Biochemist: What surface of the target does this binder cover?

Structural biologist: A patch of helices, strands and loops on a Chloroflexota protein with a Phage-Barnase-EndoU-ColicinE5/D-RelE like nuclease 3 domain. Arginines and aspartates lie there among hydrophobic side chains and exposed backbone.

Biochemist: Here is the target sequence: MEAKPRYYVNDLANLTEPHHVLLIGSICPEWVAGIADLTADNLELVLTQPRLQYIRSKADGRIRFLDLALQAVLDPDEVHRNRHPNNAIFYKRLGPRGYLKVVVWLQREKTDRQHSIGDFYPRDAVRVERARGAMLVWRKA

And here is the starting 77-residue minibinder: GLEVEIDGASDPEALLRLVLARAVALKRDDPDARETPLVLTGPDGREYVAEVTFDRSGSAEPSSIVRVKVFLVDIER

How do they meet?

Structural biologist: Every structure and outcome here is a computed prediction, not a laboratory measurement. The binder's second strand makes backbone contact with target Asp60, its Val39, Val49 and Val73 cover target Phe65, and its acidic residues pair with target Arg64, Arg97, Arg123 and Arg127. All mutations are in the binder, and each mutant is built on and compared with the running best.

Biochemist: What happens with glutamate in place of Asp7 and Asp30, and phenylalanine in place of Pro37?

Structural biologist: Predicted binding is greatly improved, and this becomes the running best. On the second strand, Phe37 keeps proline's contacts with target Tyr121 and Pro122 and also reaches Asp60 and Arg62. Glu7 retains the salt bridge to target Arg97, while Glu30 only grazes target Lys58. The larger ring plausibly fills the site better, though no mutation is isolated.

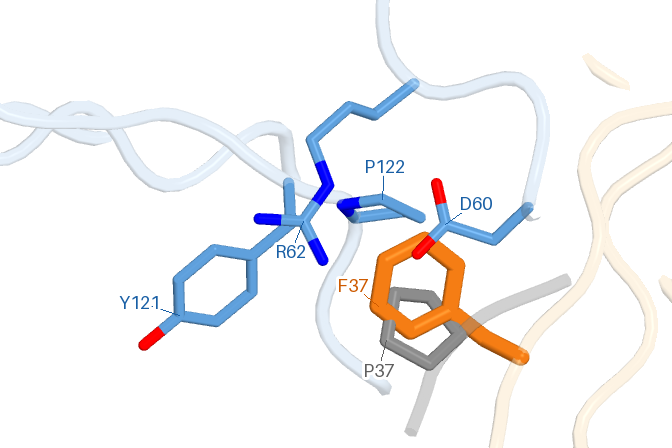
Phenylalanine (orange) in place of Pro37 (gray), with target Asp60, Arg62, Tyr121 and Pro122 in blue. Only one of the repeated predictions is pictured each time, with dashes for its possible hydrogen bonds; the description keeps to bonds found in a majority of the models.

Biochemist: And arginine in place of Phe37, glutamine in place of Leu40 and alanine in place of Glu47?

Structural biologist: That scores far below the running best. No reliable pose emerges, but the mutations remove the ring and Glu47's salt bridge to target Arg64. Arginine would also bring positive charge near target Arg62.

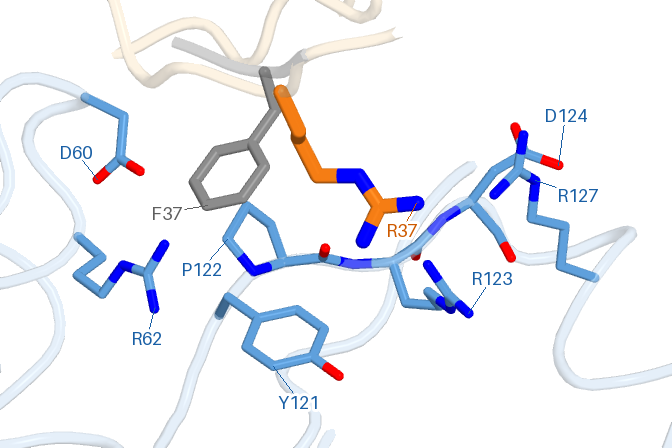
Arginine in place of Phe37, laid onto the earlier pose, near target Asp60, Arg62, Tyr121 and Pro122.

Biochemist: What about asparagine in place of Leu26, tyrosine in place of Glu30 and arginine in place of Lys69?

Structural biologist: Predicted binding is essentially unchanged, so the running best stands. In the first helix, Asn26 gives up leucine's packing on target Ala59 and Asp60. Tyr30 merely brushes that loop, and Arg69 preserves the salt bridge to target Asp124.

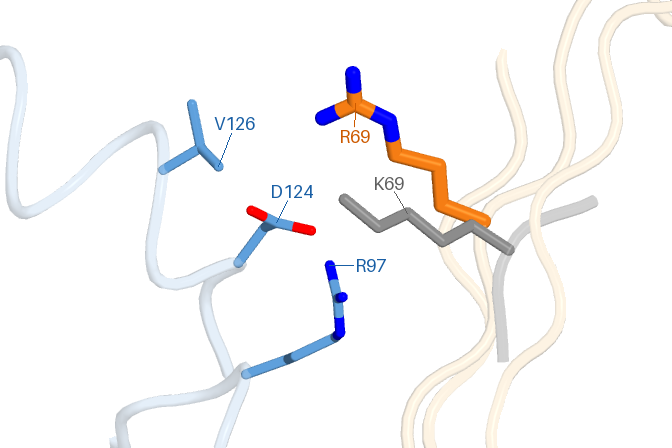
Arginine in place of Lys69, with target Arg97, Asp124 and Val126.

Biochemist: Phenylalanine in place of Glu5, aspartate in place of Glu51 and arginine in place of Phe71?

Structural biologist: Predicted binding is reduced. Phe5 loses the salt bridge to target Arg97, and the shorter Asp51 loses the hydrogen bond to target Asp124's backbone. On the fourth strand, Arg71 still lies against target Arg97 but leaves Leu94 and Gly98.

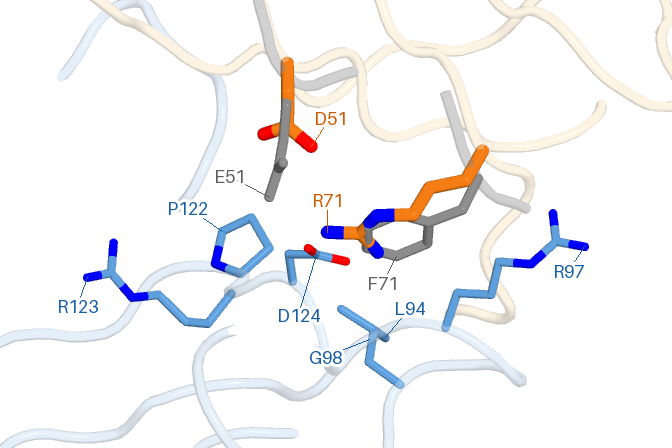
Arginine in place of Phe71 and aspartate in place of Glu51, near target Leu94, Arg97, Gly98 and Asp124.

Biochemist: Suppose we have glutamate in place of Ala25, arginine in place of Lys69 and valine in place of Ile75?

Structural biologist: This scores above the running best and replaces it. In the binder's tail, Val75 touches target Leu94 as well as Leu68, a hydrophobic fit that may help. Glu25 has no steady partner, and Arg69 now hardly reaches target Asp124, so that salt bridge seems dispensable.

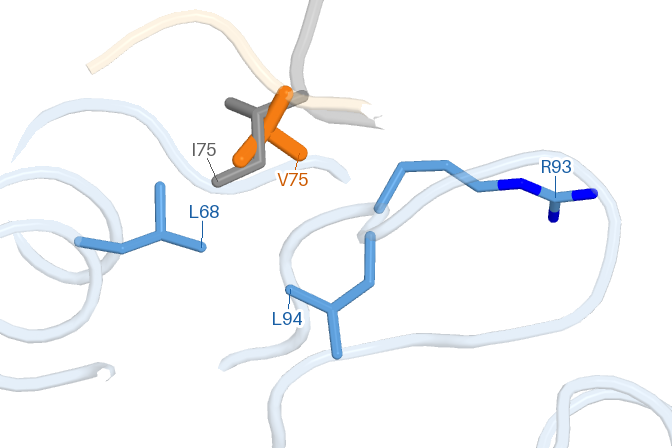
Valine in place of Ile75, with target Leu68, Arg93 and Leu94.

Biochemist: How about arginine in place of Leu20, leucine in place of Pro62 and proline in place of Glu76?

Structural biologist: Predicted binding is improved, and all three are carried forward. Arg20 and Leu62 make no lasting target contact, but the backbones of Pro76 and Val75 now hydrogen-bond to target Arg64. Phe71 trades target Leu94 for Arg123 and Asp124. Proline may steady the tail, though the credit could lie elsewhere.

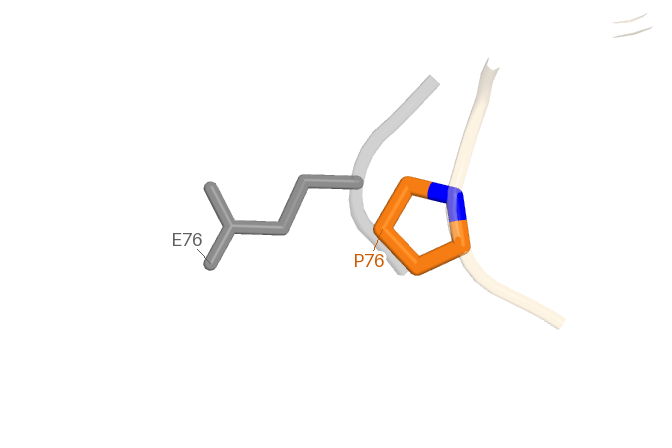
Proline in place of Glu76, with no target residue close enough to be drawn.

Biochemist: Proline in place of Glu35, alanine in place of Glu47 and arginine in place of Glu51?

Structural biologist: Predicted binding is sharply reduced. The salt bridges from Glu35 to target Arg127 and from Glu47 to target Arg64 disappear. Arg51 pairs with target Asp124 but sits near Arg123 and Arg127, which probably repel it.

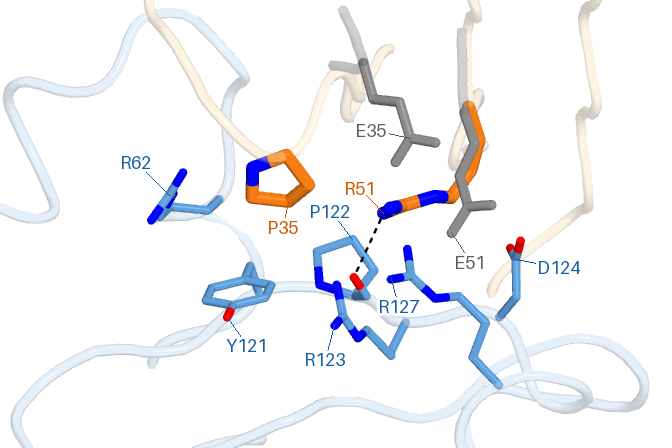
Arginine in place of Glu51 and proline in place of Glu35, near target Arg123, Asp124 and Arg127.

Biochemist: What of isoleucine in place of Leu26, tyrosine in place of Phe37 and tryptophan in place of Pro76?

Structural biologist: The mutant scores far below the running best. Tyr37 keeps target Pro122 and gains Arg123 but leaves Asp60, Arg62 and Tyr121, so its hydroxyl may fit poorly. Ile26 loses target Ala59, and Trp76 lacks the backbone bond to target Arg64.

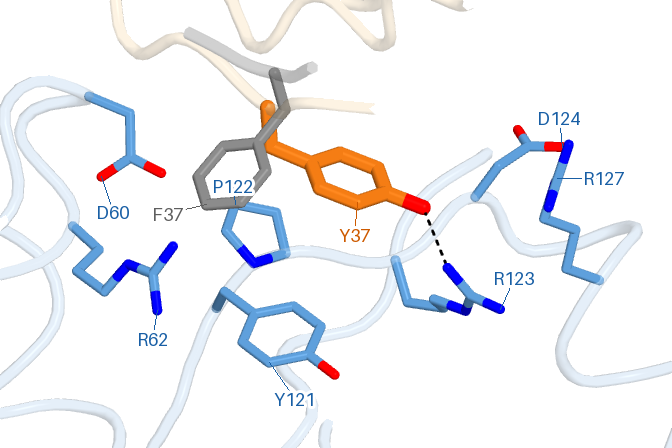
Tyrosine in place of Phe37, with target Asp60, Arg62, Tyr121, Pro122 and Arg123.

Biochemist: And methionine in place of both Val49 and Phe71, with glutamine in place of Arg69?

Structural biologist: Predicted binding is much reduced, with no trustworthy pose. Val49, on the third strand, had rested on target Phe65 and Pro122, and Phe71 on target Arg97, Gly98, Arg123 and Asp124. Methionine is hydrophobic too, so shape may matter here.

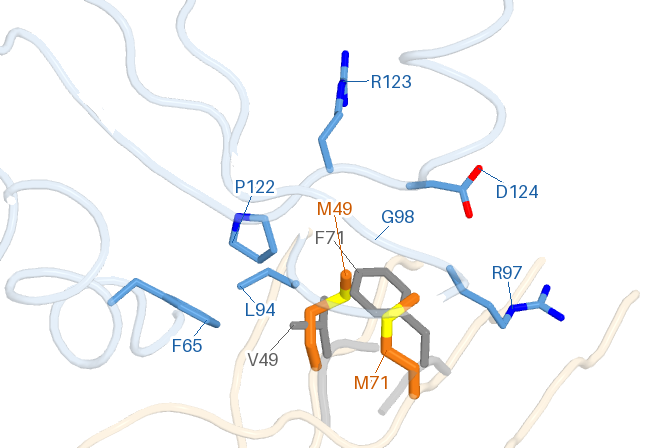
Methionine in place of Phe71 and Val49, near target Phe65, Arg97, Gly98 and Pro122.

Biochemist: Isoleucine in place of Leu26, alanine in place of Pro76 and tryptophan in place of Arg77?

Structural biologist: It scores well below the running best, by a large margin. Trp77 settles on target Phe65 and Leu68, but Val75 leaves Leu68, and neither it nor Ala76 bonds to target Arg64. Ile26 again loses target Ala59. New hydrophobic contact apparently fails to offset those losses.

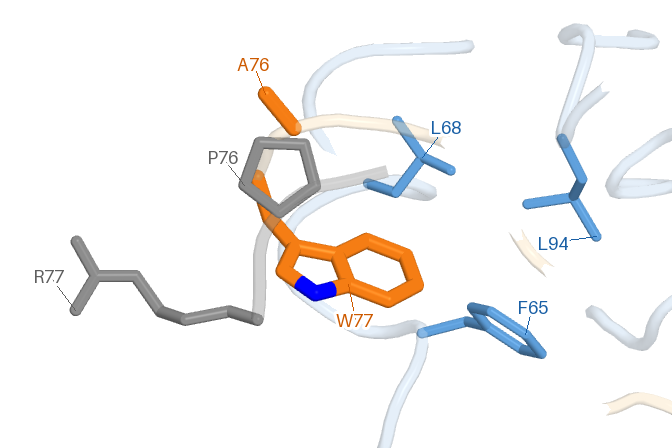
Tryptophan in place of Arg77 and alanine in place of Pro76, with the old binder laid onto the new pose, near target Phe65, Leu68 and Leu94.

Biochemist: What does the model make of aspartate in place of Glu7, leucine in place of Glu51 and proline in place of Val75?

Structural biologist: Predicted binding is heavily reduced. Asp7 forms a salt bridge with target Arg97, but Leu51 can only lean on target Asp124, without a hydrogen bond. Pro75 loses target Arg64, Leu68 and Leu94, and neighbouring Asp74 loses its backbone pairing with Leu94.

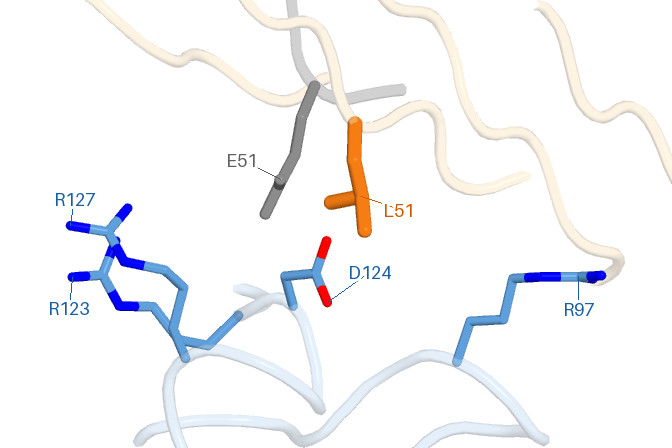
Leucine in place of Glu51, with target Arg97, Arg123, Asp124 and Arg127.

Biochemist: Proline in place of Phe37 and Asp55, with arginine in place of Thr53?

Structural biologist: That falls far below the running best. Pro37 retains target Asp60, Tyr121 and Pro122 but misses Arg62, consistent with the larger ring being useful. Positions 53 and 55 have no steady target contact before or after, so contacts cannot explain their part.

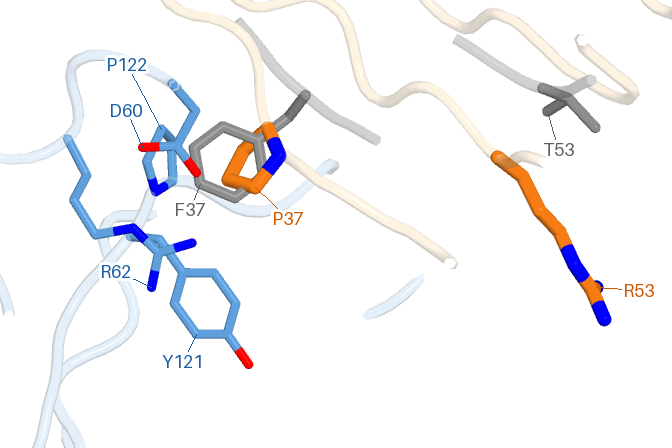
Proline in place of Phe37 and arginine in place of Thr53, with target Asp60, Arg62, Tyr121 and Pro122.

Biochemist: Now isoleucine in place of Glu5, arginine in place of Glu30 and proline in place of Glu51?

Structural biologist: Predicted binding is greatly reduced. Ile5 forfeits the salt bridge to target Arg97, and Arg30 puts positive charge beside target Lys58. Pro51 drops the bond to target Asp124 and may distort its own strand.

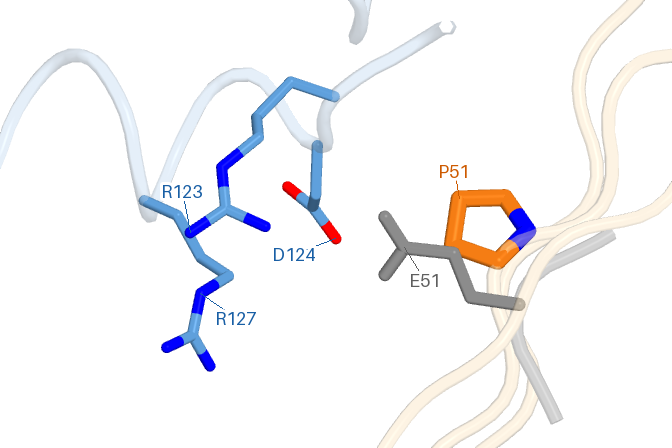
Proline in place of Glu51, near target Arg123, Asp124 and Arg127.

Biochemist: Arginine in place of Val39, phenylalanine in place of Val49 and glutamate in place of Phe71?

Structural biologist: The mutant scores far below the running best and has no dependable pose. Both valines had fitted against target Phe65, where bulkier residues probably crowd the interface. Glu71 would swap a packing ring for a negative charge near target Asp124.

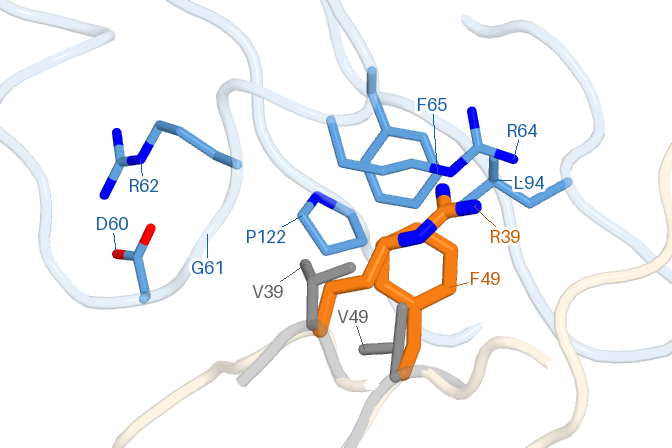
Arginine in place of Val39 and phenylalanine in place of Val49, laid onto the earlier pose, near target Asp60, Arg64, Phe65 and Pro122.

Biochemist: What about isoleucine in place of Leu26, proline in place of Val39 and leucine in place of Pro76?

Structural biologist: Here too predicted binding is strongly reduced. Pro39 touches target Arg64 but loses Gly61, Phe65 and the backbone bond to Asp60, perhaps because proline has no amide hydrogen to donate. Ile26 leaves target Asp60, and Leu76 has no steady contact.

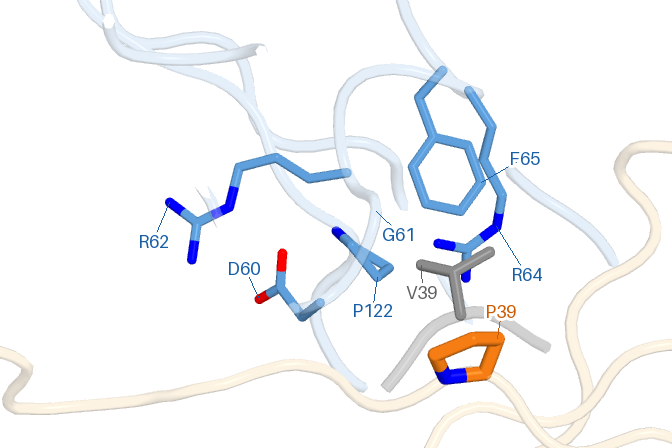
Proline in place of Val39, with target Asp60, Gly61, Arg64 and Phe65.

Biochemist: Isoleucine in place of Glu5, tyrosine in place of Glu35 and leucine in place of Phe71?

Structural biologist: This lands far below the running best. Tyr35 hydrogen-bonds to target Arg127 without complementing its charge, and Ile5 scarcely meets target Arg97. The smaller Leu71 keeps target Arg97 and Asp124 but not Gly98 or Arg123.

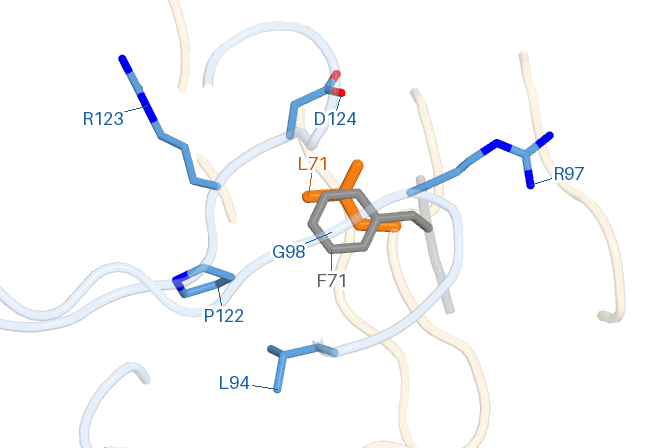
Leucine in place of Phe71, near target Arg97, Gly98, Arg123 and Asp124.

Biochemist: And aspartate in place of Glu30, arginine in place of Glu35 and asparagine in place of Val75?

Structural biologist: Predicted binding is steeply reduced. Arg35 turns the salt bridge with target Arg127 into a meeting of like charges. Polar Asn75 abandons target Leu68 and Leu94, and the tail's bonds to target Arg64 go too. Asp30 loses only a glancing contact.

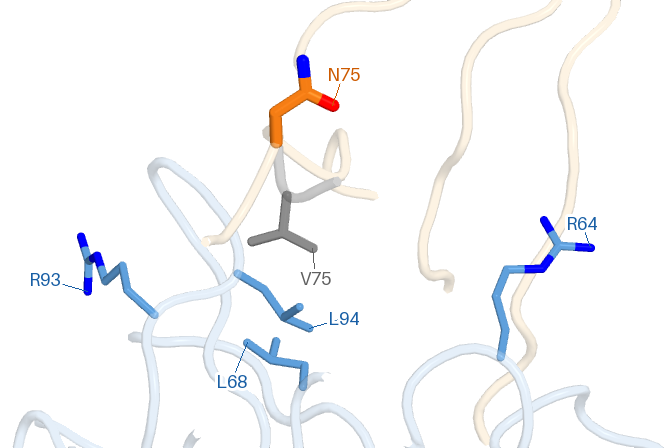
Asparagine in place of Val75, with target Arg64, Leu68, Arg93 and Leu94.

Biochemist: How does asparagine fare in place of Glu47, Arg69 and Phe71?

Structural biologist: It scores far below the running best, and the pose is uncertain. Removing Arg69's charge near target Arg97 should be harmless, so I suspect the loss of Phe71's ring and of Glu47's pairing with target Arg64.

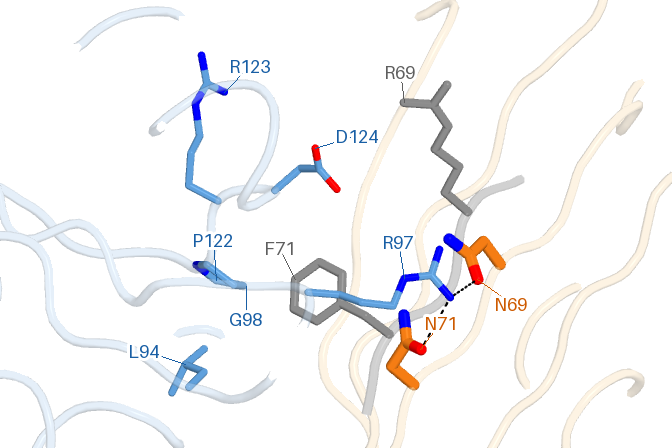
Asparagine in place of Phe71 and Arg69, near target Arg97, Gly98, Arg123 and Asp124.

Biochemist: Glutamine in place of Phe37, leucine in place of Glu51 and isoleucine in place of Leu72?

Structural biologist: Predicted binding is greatly reduced, again without a credible pose. Leu72 had only skimmed the target, so the likelier causes are losing the ring against target Tyr121 and Pro122, and Glu51's bond to target Asp124.

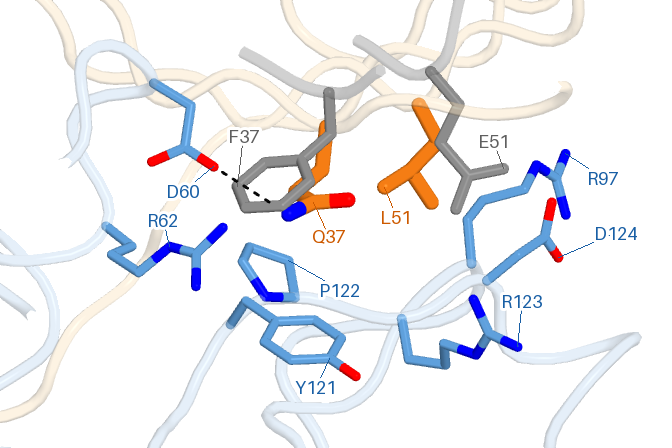
Glutamine in place of Phe37 and leucine in place of Glu51, near target Arg62, Tyr121, Pro122 and Asp124.

Biochemist: Which design is best overall?

Structural biologist: The one carrying Glu7, Arg20, Glu25, Glu30, Phe37, Leu62, Arg69, Val75 and Pro76. It scores far above the start, with a confidently predicted interface.

Its sequence is: GLEVEIEGASDPEALLRLVRARAVELKRDEPDARETFLVLTGPDGREYVAEVTFDRSGSAELSSIVRVRVFLVDVPR

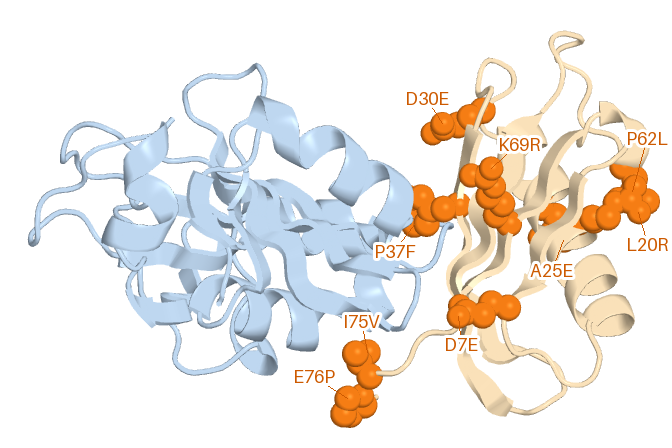
The final complex, target pale blue and binder pale orange, with side chains that differ from the start as orange spheres.

Biochemist: So what does this target want from a binder?

Structural biologist: The mutations come in groups, so each position's role is an inference. The predictions favor phenylalanine at binder position 37, against target Arg62, Tyr121 and Pro122, and at 71, against target Arg97 and Gly98. They favor compact valines at 39 and 49 over target Phe65, with position 39 free to pair its backbone with target Asp60. In the tail, they favor Val75 on target Leu68 and Leu94, followed by Pro76, with both backbones bonded to target Arg64.

Around that core, they favor glutamates at binder positions 5, 35 and 47, facing target Arg97, Arg127 and Arg64, and at 51, reaching target Asp124's backbone. They disfavor trading those acids for neutral or positive residues, replacing either ring, enlarging the central valines, and putting proline at 39, 51 or 75.